Designing a nanobody against a DUF3107 family protein

The target is a small DUF3107 family protein from the Terrabacteria group, and the sequence used here may be one domain of it. The site consists mostly of beta strands, with neighboring loops and a short helical stretch. The binder is a 123-residue nanobody. The structures and binding effects that follow are all computed predictions, with no measurement behind them. Residues are numbered sequentially along each chain, without an antibody numbering scheme.

Target sequence: MSKPVNVRVGMASAREMELKVDDGDKLATDFEKAVADGQPLLWITDSKGHRHGLVVSKVAFLEIENDEERTGIGFSPS

Starting nanobody: QVQLQESGGGLVQAGGSLRLSCTASGRTSRILIVGWFRQAPGKDREFVAAIDWDGGGTDNAGSVKGRFTISRDNAKNTVYLQMNSLKPEDTAVYYCAAIDPDNDQFVNPFDYWGQGTQVTVSS

This is the structural model for those sequences.
Amino acid sequence: MSKPVNVRVGMASAREMELKVDDGDKLATDFEKAVADGQPLLWITDSKGHRHGLVVSKVAFLEIENDEERTGIGFSPS
Amino acid sequence: QVQLQESGGGLVQAGGSLRLSCTASGRTSRILIVGWFRQAPGKDREFVAAIDWDGGGTDNAGSVKGRFTISRDNAKNTVYLQMNSLKPEDTAVYYCAAIDPDNDQFVNPFDYWGQGTQVTVSS
């Protein structure tokens, strides 16, 4: 199964938050279902086990990192 | 600006039913979503169910799915939580809460809270 991936959540207010999740495909599917079903909240569990409540009607976008573009350790020198 | 009042709590035997009410007053145009939370002694507060104030969309926690139903009567500014097939594990203080349309916070989406109503389920 895939490693944790970065997800950026953009809100209608232009606020953004970045999370790491264990299964980005599941998150995308859960969000699509929440929108289709008119679900008011989506609870996201990040890779550290923290739960985040997302007001579905206020989400402008979800950006899920593509695992194929991650290679090795990403770092920048100080 | 929004006040929430819970009612309908009480003592009930396992397998029984209760209906909780949450009546909103004040600036009810400032309500986007109403939710129910519960807190048992010594435990963290947990999400139970939520409903769109103006729409029909609902959501339930897995622990109560199939047993609890959230509904609304906007003519009475009231949200209901119908609790069926109650178990001793459902014993808790139940809180009504609401989200303001201007709330864009990610971690703490609920702006208004009621005082809570005790539900006790005996075996």
């Amino acid at each position: 199964m895939s490693k944790p991936v970065n997800v950026r959540v953009g809100m209608a207010s232009a606020r953004e938050m970045e999370l790491k999740v264990d299964d980005g495909d599941k998150l995308a599917t859960d969000f699509e279902k929440a929108v289709a079903d008119g679900q008011p909240l989506l609870w996201i569990t990040d890779s550290k086990g923290h739960r985040h409540g997302l007001v579905v009607s206020k989400v402008a976008f979800l950006e899920i990192e593509n695992d194929e573009e991650r290679t090795g350790i990403g770092f920048s020198p100080s | 600006q929004v006040q929430l009042q819970e009612s309908g709590g009480g003592l009930v035997q396992a397998g029984g039913s209760l209906r909780l009410s949450c009546t909103a007053s004040g600036r009810t145009s400032r309500i986007l979503i109403v939710g129910w939370f519960r807190q048992a002694p010594g435990k963290d507060r947990e999400f139970v169910a939520a409903i769109d104030w103006d729409g029909g969309g609902t959501d339930n926690a897995g622990s109560v799915k199939g047993r609890f139903t959230i509904s609304r009567d906007n003519a009475k500014n009231t949200v209901y939580l119908q609790m069926n097939s109650l178990k001793p594990e459902d014993t808790a203080v139940y809180y009504c809460a609401a989200i303001d349309p201007d709330n864009d916070q990610f971690v703490n989406p609920f702006d208004y809270w009621g005082q809570g109503t005790q539900v006790t389920v005996s075996s």

In the starting model, the nanobody's I33 in CDR1 and D59 in CDR2 rest on target P40 and Q39, respectively, while its framework F47 covers target L41 and W43. From CDR3, D104 forms a salt bridge with target R15, F106 lies against target V9, M11, M17 and L54, and F110 meets target L41. Every edit is in the nanobody, and each candidate is built on the best design so far and compared with it.

The first candidate, I33P in CDR1, underperforms in silico. The isoleucine sits against target P40, but with proline there the complex cannot be modelled with confidence. Proline restricts the backbone and removes its amide hydrogen, so it may distort the loop. I33 stays.

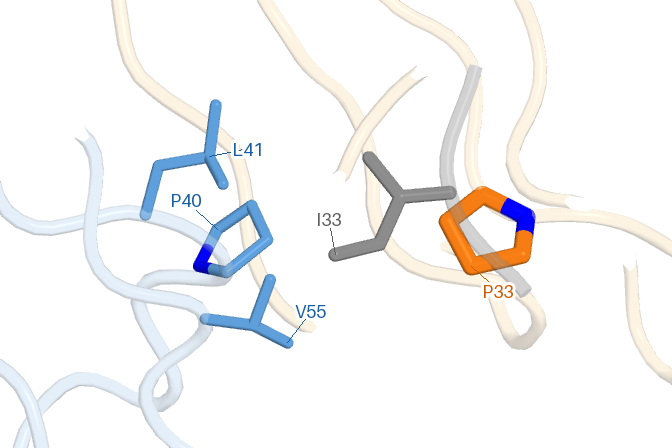
I33P laid onto the earlier pose near target P40, L41 and V55, with the old side chain gray, the new one orange and target residues blue. Here and below, any dashes link polar atoms that lie close in one sampled model; the text counts only contacts that most of the models share.

F110I, in CDR3, is predicted to impair binding. The phenylalanine leans on target L41, and the variant yields no reliable pose to inspect. Isoleucine is also hydrophobic, which suggests that the ring's size or flat shape matters. The edit is dropped.

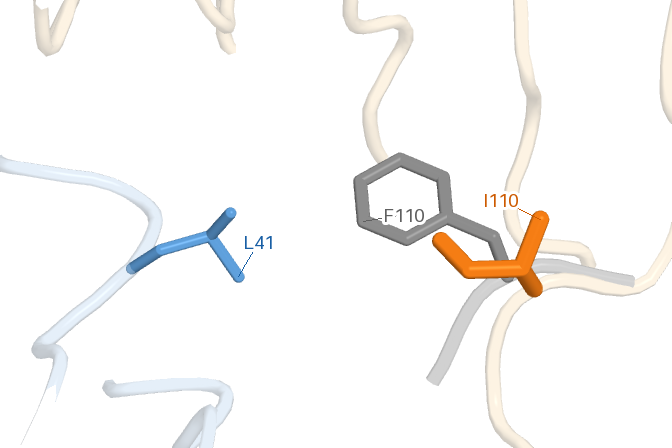
F110I laid onto the earlier pose beside target L41.

D52N+N103G ranks about level with the starting design. In CDR2, D52 only grazes target G38 and P40, whereas asparagine hydrogen-bonds to the G38 backbone and rests on P40. In CDR3, glycine gives up the faint contact of N103 with target K58. Each edit may matter little, or the two may cancel, and neither is kept.

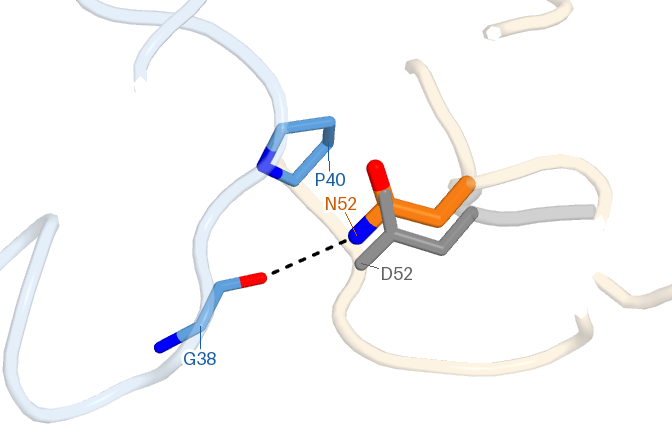
D52N with target G38 and P40.

V107G, in CDR3, is expected to enhance affinity. The valine hardly reaches target M17 and H52, while glycine makes a backbone-to-backbone hydrogen bond with target G53. The nanobody's P109 also settles on G53, and its I99 on target V55. Removing the side chain probably lets the loop lie closer to the target strand. This becomes the best design so far.

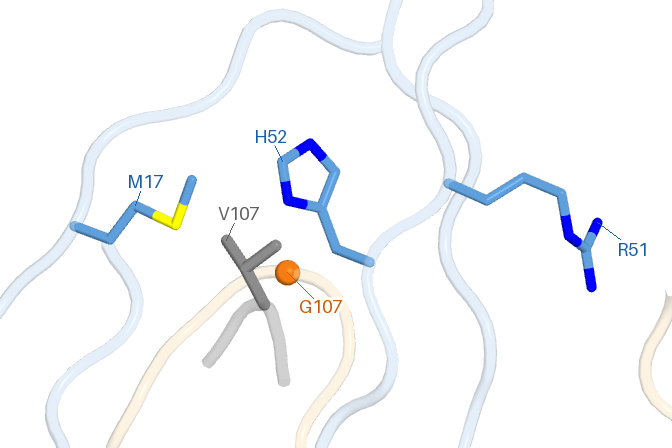
V107G with target M17, R51 and H52.

N103W outperforms that design in silico. Where asparagine merely brushes target K58, tryptophan spreads across target M11, L54, V55, K58 and V59. These residues offer a broad nonpolar surface, counting the lysine's hydrocarbon stem, that likely suits an indole far better than a small amide or glycine. The nanobody's G107 gains a backbone hydrogen bond to target H52, although its D104 lets go of target S13. W103 is carried forward.

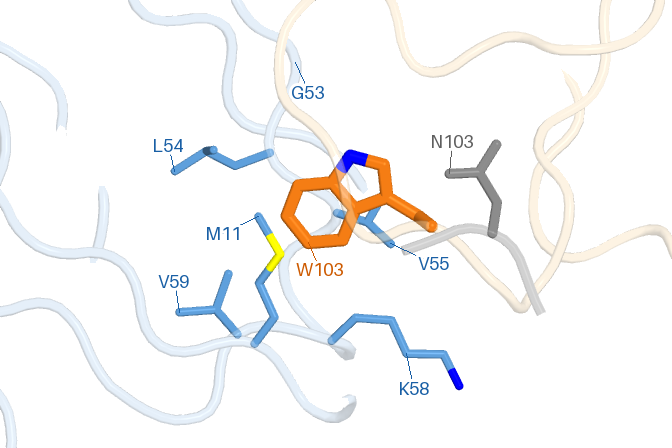
N103W with target M11, G53, L54, V55, K58 and V59.

With F110S, the candidate ranks far lower. No trustworthy pose emerges once serine replaces the ring against target L41. Taken with the isoleucine result, this suggests a need for a large aromatic side chain, either to cover L41 or to support CDR3 itself. F110 remains.

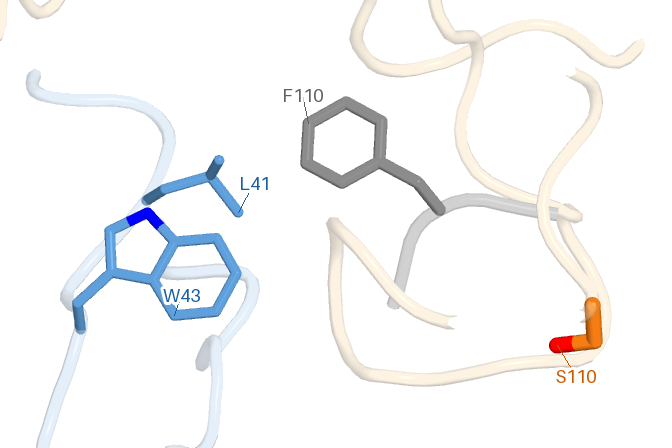
F110S laid onto the earlier pose near target L41 and W43.

D59L+P101I is predicted to improve binding. In CDR2, aspartate lies against target Q39 and P40, and leucine shifts that contact to P40 and L41, a plausible match of nonpolar surfaces. At position 101 in CDR3, proline and isoleucine both only skim target K58. The leucine offers the more visible explanation, but the edits arrive together and the credit cannot be divided. Both are kept.

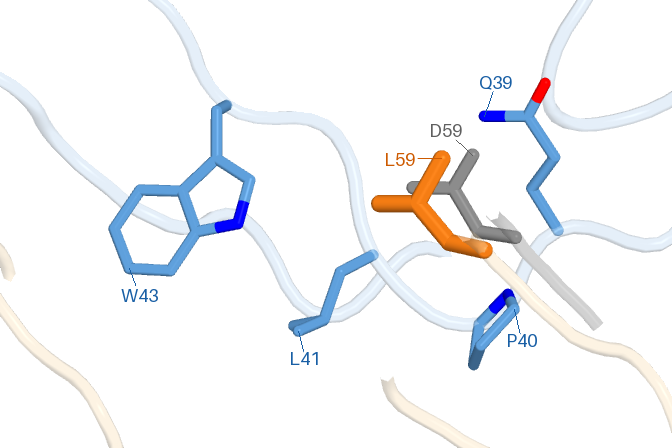
D59L with target Q39, P40, L41 and W43.

T58V, in CDR2, leaves the ranking essentially unchanged. Threonine and valine are similar in shape, and both sit at the fringe of the target's G38, Q39 and P40 loop. Exchanging a hydroxyl for a methyl seems to matter little so far out, and T58 stays.

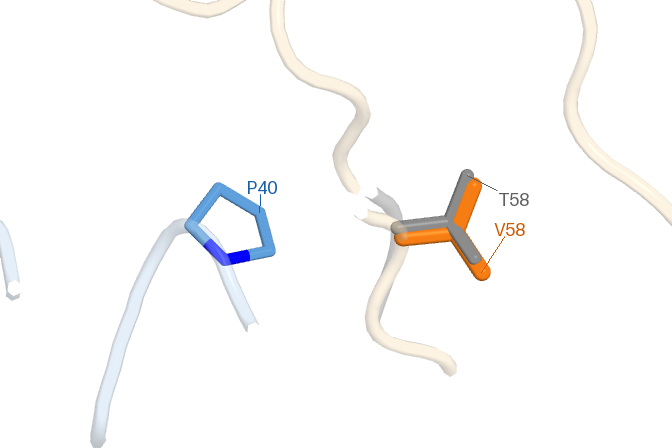
T58V beside target P40.

D52N+G107S is expected to reduce affinity sharply. N52 again finds the backbone of target G38, but S107 loses the backbone hydrogen bonds that glycine makes to target H52 and G53. The nanobody's P109 also comes off target W43. Since D52N appeared earlier in a neutral pair, serine is the likelier cause, though it is not tested alone. Like valine, it may hold the loop away from the strand. Both edits are discarded.

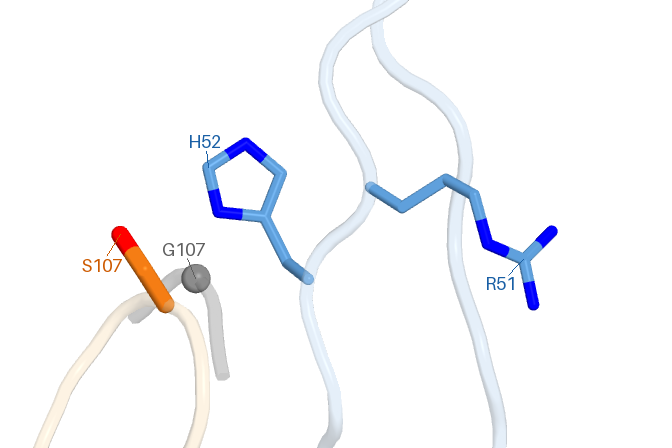
G107S with target R51 and H52.

L32E+F106R ranks higher than the best design so far. In CDR1, leucine simply rests on target K58, while glutamate keeps that contact and adds a salt bridge to it and a hydrogen bond to target S57. In CDR3, F106 covers target V9, M11, M17, E18, L19 and H52. Arginine retains M17 and H52 and hydrogen-bonds to the E18 backbone, trading nonpolar coverage for a polar link. Either edit could drive the gain, and the pair is carried forward.

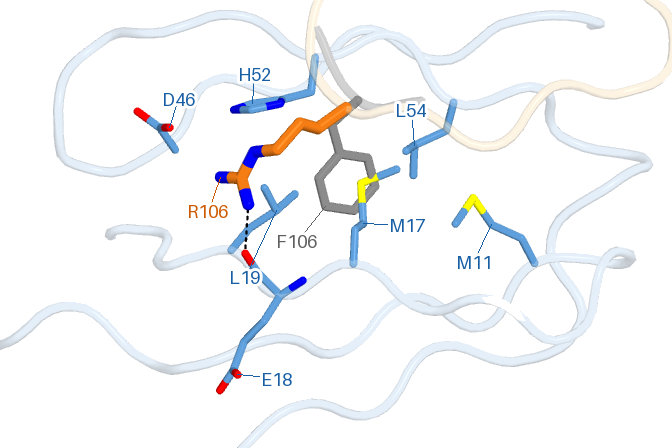
F106R with nearby target residues, including M11, M17, E18, L19 and H52.

I33V is expected neither to help nor to hurt appreciably. Isoleucine now reaches both target P40 and V55, and the shorter valine keeps only P40. The V55 contact therefore looks dispensable, and valine, unlike proline, presumably leaves the backbone undisturbed. I33 is retained.

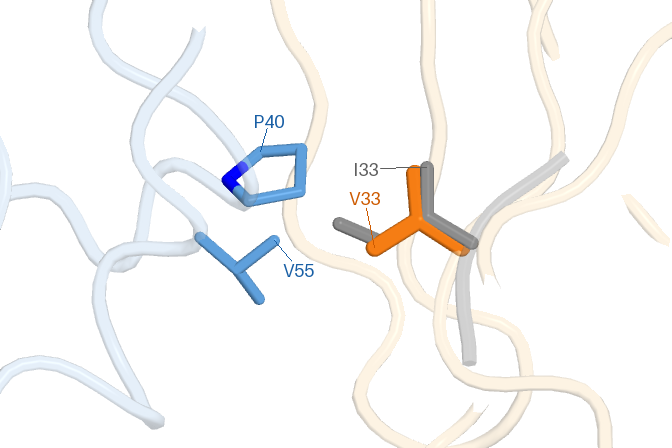
I33V with target P40 and V55.

D104L+R106K underperforms in silico by a wide margin. Leucine lies against target M11 and R15 but cannot form the aspartate's salt bridge with R15. Lysine preserves the hydrogen bond to the target E18 backbone and touches somewhat more of that strand than arginine does. The lost charge pair is thus the more plausible cause, although this candidate does not separate the edits. Neither is adopted.

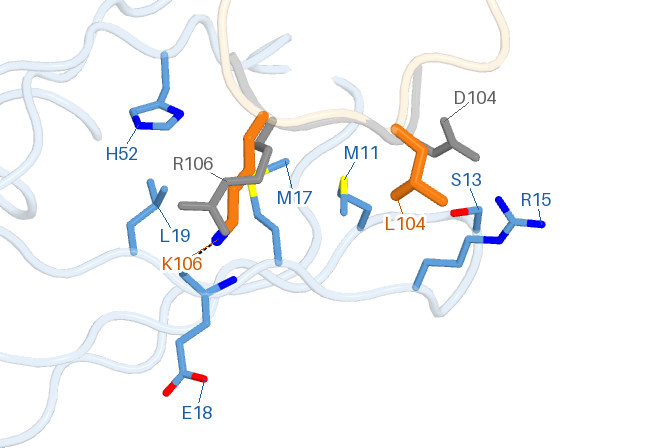
D104L+R106K with target residues including M11, R15, M17, E18 and H52.

For L59I+I101G, the prediction is greatly impaired binding. I59 still meets target L41, exchanging Q39 for P40. In the current model I101 makes a backbone hydrogen bond to target K58, and glycine leaves only a glancing contact there. Glycine may loosen CDR3 next to W103, or the differently branched isoleucine may fit poorly at 59; the contacts do not settle which. L59 and I101 stay.

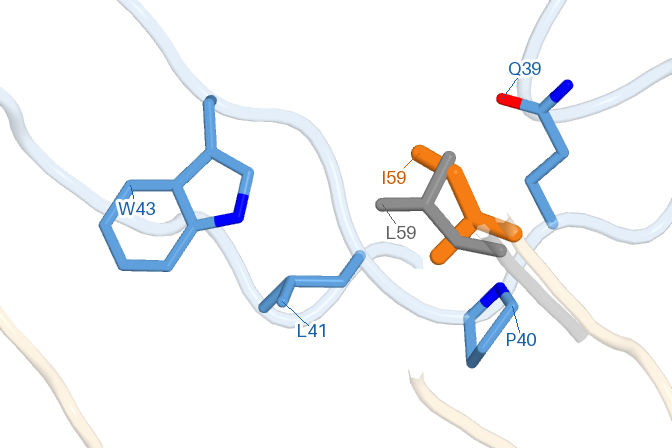
L59I with target Q39, P40, L41 and W43.

D104R is expected to hurt considerably. The salt bridge with target R15 disappears, and the new arginine scarcely touches that residue, as one would expect of like charges. The nanobody's W103 also slips off target M17 and L54, and its I101 loses the hydrogen bond to target K58. Together with the leucine variant, this argues for a negative charge at 104, and the aspartate is kept.

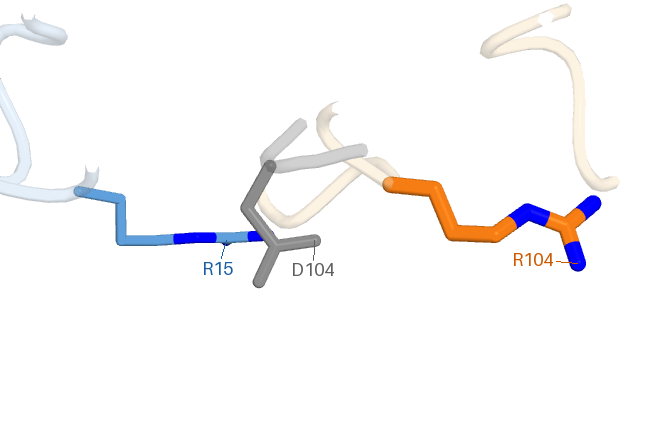
D104R beside target R15, with the old binder laid onto the new pose.

N108L, in CDR3, ranks much lower. Asparagine has only marginal contact with target W43 and R51, and leucine has no consistent contact at all, so direct interactions do not explain the drop. Elsewhere, the nanobody's W103 loses target M17 and V59, and its D104 shifts toward target M11 and S13. The asparagine may help shape the loop, and it stays.

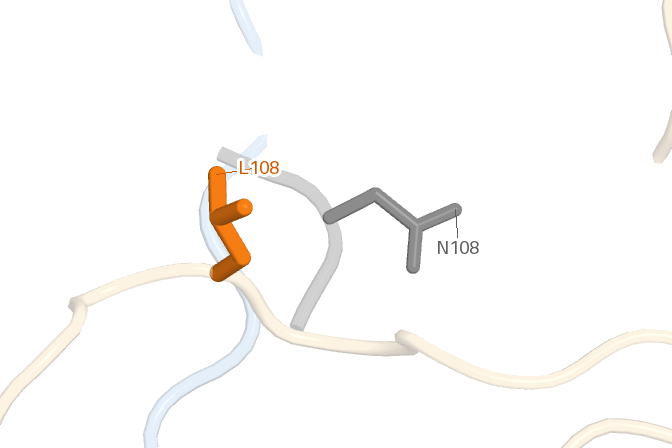
N108L with the old binder laid onto the new pose and no target residue close enough to draw.

T58V+Q105K performs about the same in silico as the best design so far. V58 again sits at the edge of the target loop around P40, and in CDR3 both glutamine and lysine at 105 make only slight contact with target M11 and M17. Both positions appear peripheral, and the edits are not kept.

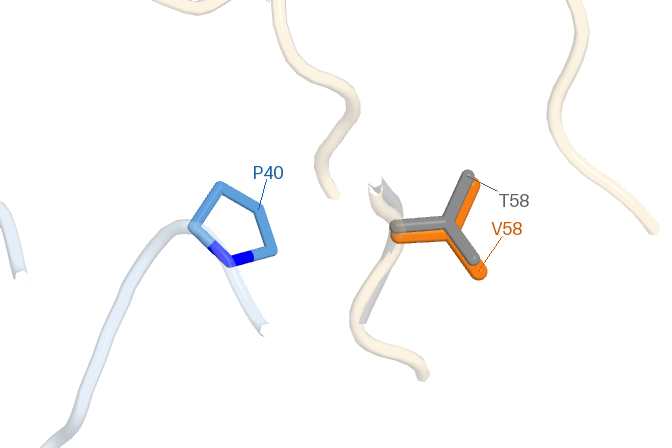
T58V next to target P40.

The best design overall is the one reached with L32E+F106R, which carries L32E+D59L+P101I+N103W+F106R+V107G relative to the start. It ranks far higher than the starting nanobody, and its interface is predicted with confidence.

Final nanobody: QVQLQESGGGLVQAGGSLRLSCTASGRTSRIEIVGWFRQAPGKDREFVAAIDWDGGGTLNAGSVKGRFTISRDNAKNTVYLQMNSLKPEDTAVYYCAAIDIDWDQRGNPFDYWGQGTQVTVSS

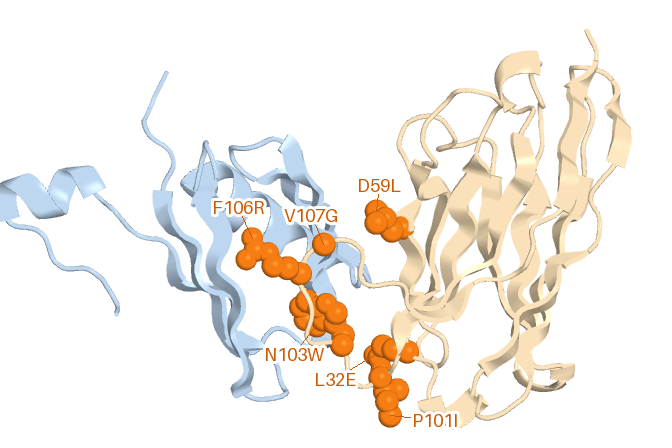
The final complex, with the target pale blue, the nanobody pale orange and side chains that differ from the start as orange spheres.

Against this target, the predictions favor a CDR3 that lies close along the strand and fills the nonpolar patch beside it. That means glycine at nanobody position 107, allowing backbone hydrogen bonds to target H52 and G53, and tryptophan at 103, covering target M11, M17, L54, V55, K58 and V59. They also favor nonpolar cover for the target's P40, L41 and W43, supplied by the nanobody's F110, F47, F37, P109 and L59, with isoleucine or valine at 33.

Around these patches, the models prefer complementary charge, most clearly an aspartate at nanobody position 104 facing target R15. The nanobody's E32 against target K58 and R106 at the target E18 backbone are supported only as a pair, as are its L59 and I101. Positions 58 and 105 appear tolerant of the edits tried. The changes to avoid in the nanobody are proline at 33, loss of the ring at 110, a side chain at 107, loss of the negative charge at 104, the L59I+I101G combination, and leucine at 108, where a residue that hardly meets the target is still predicted to matter.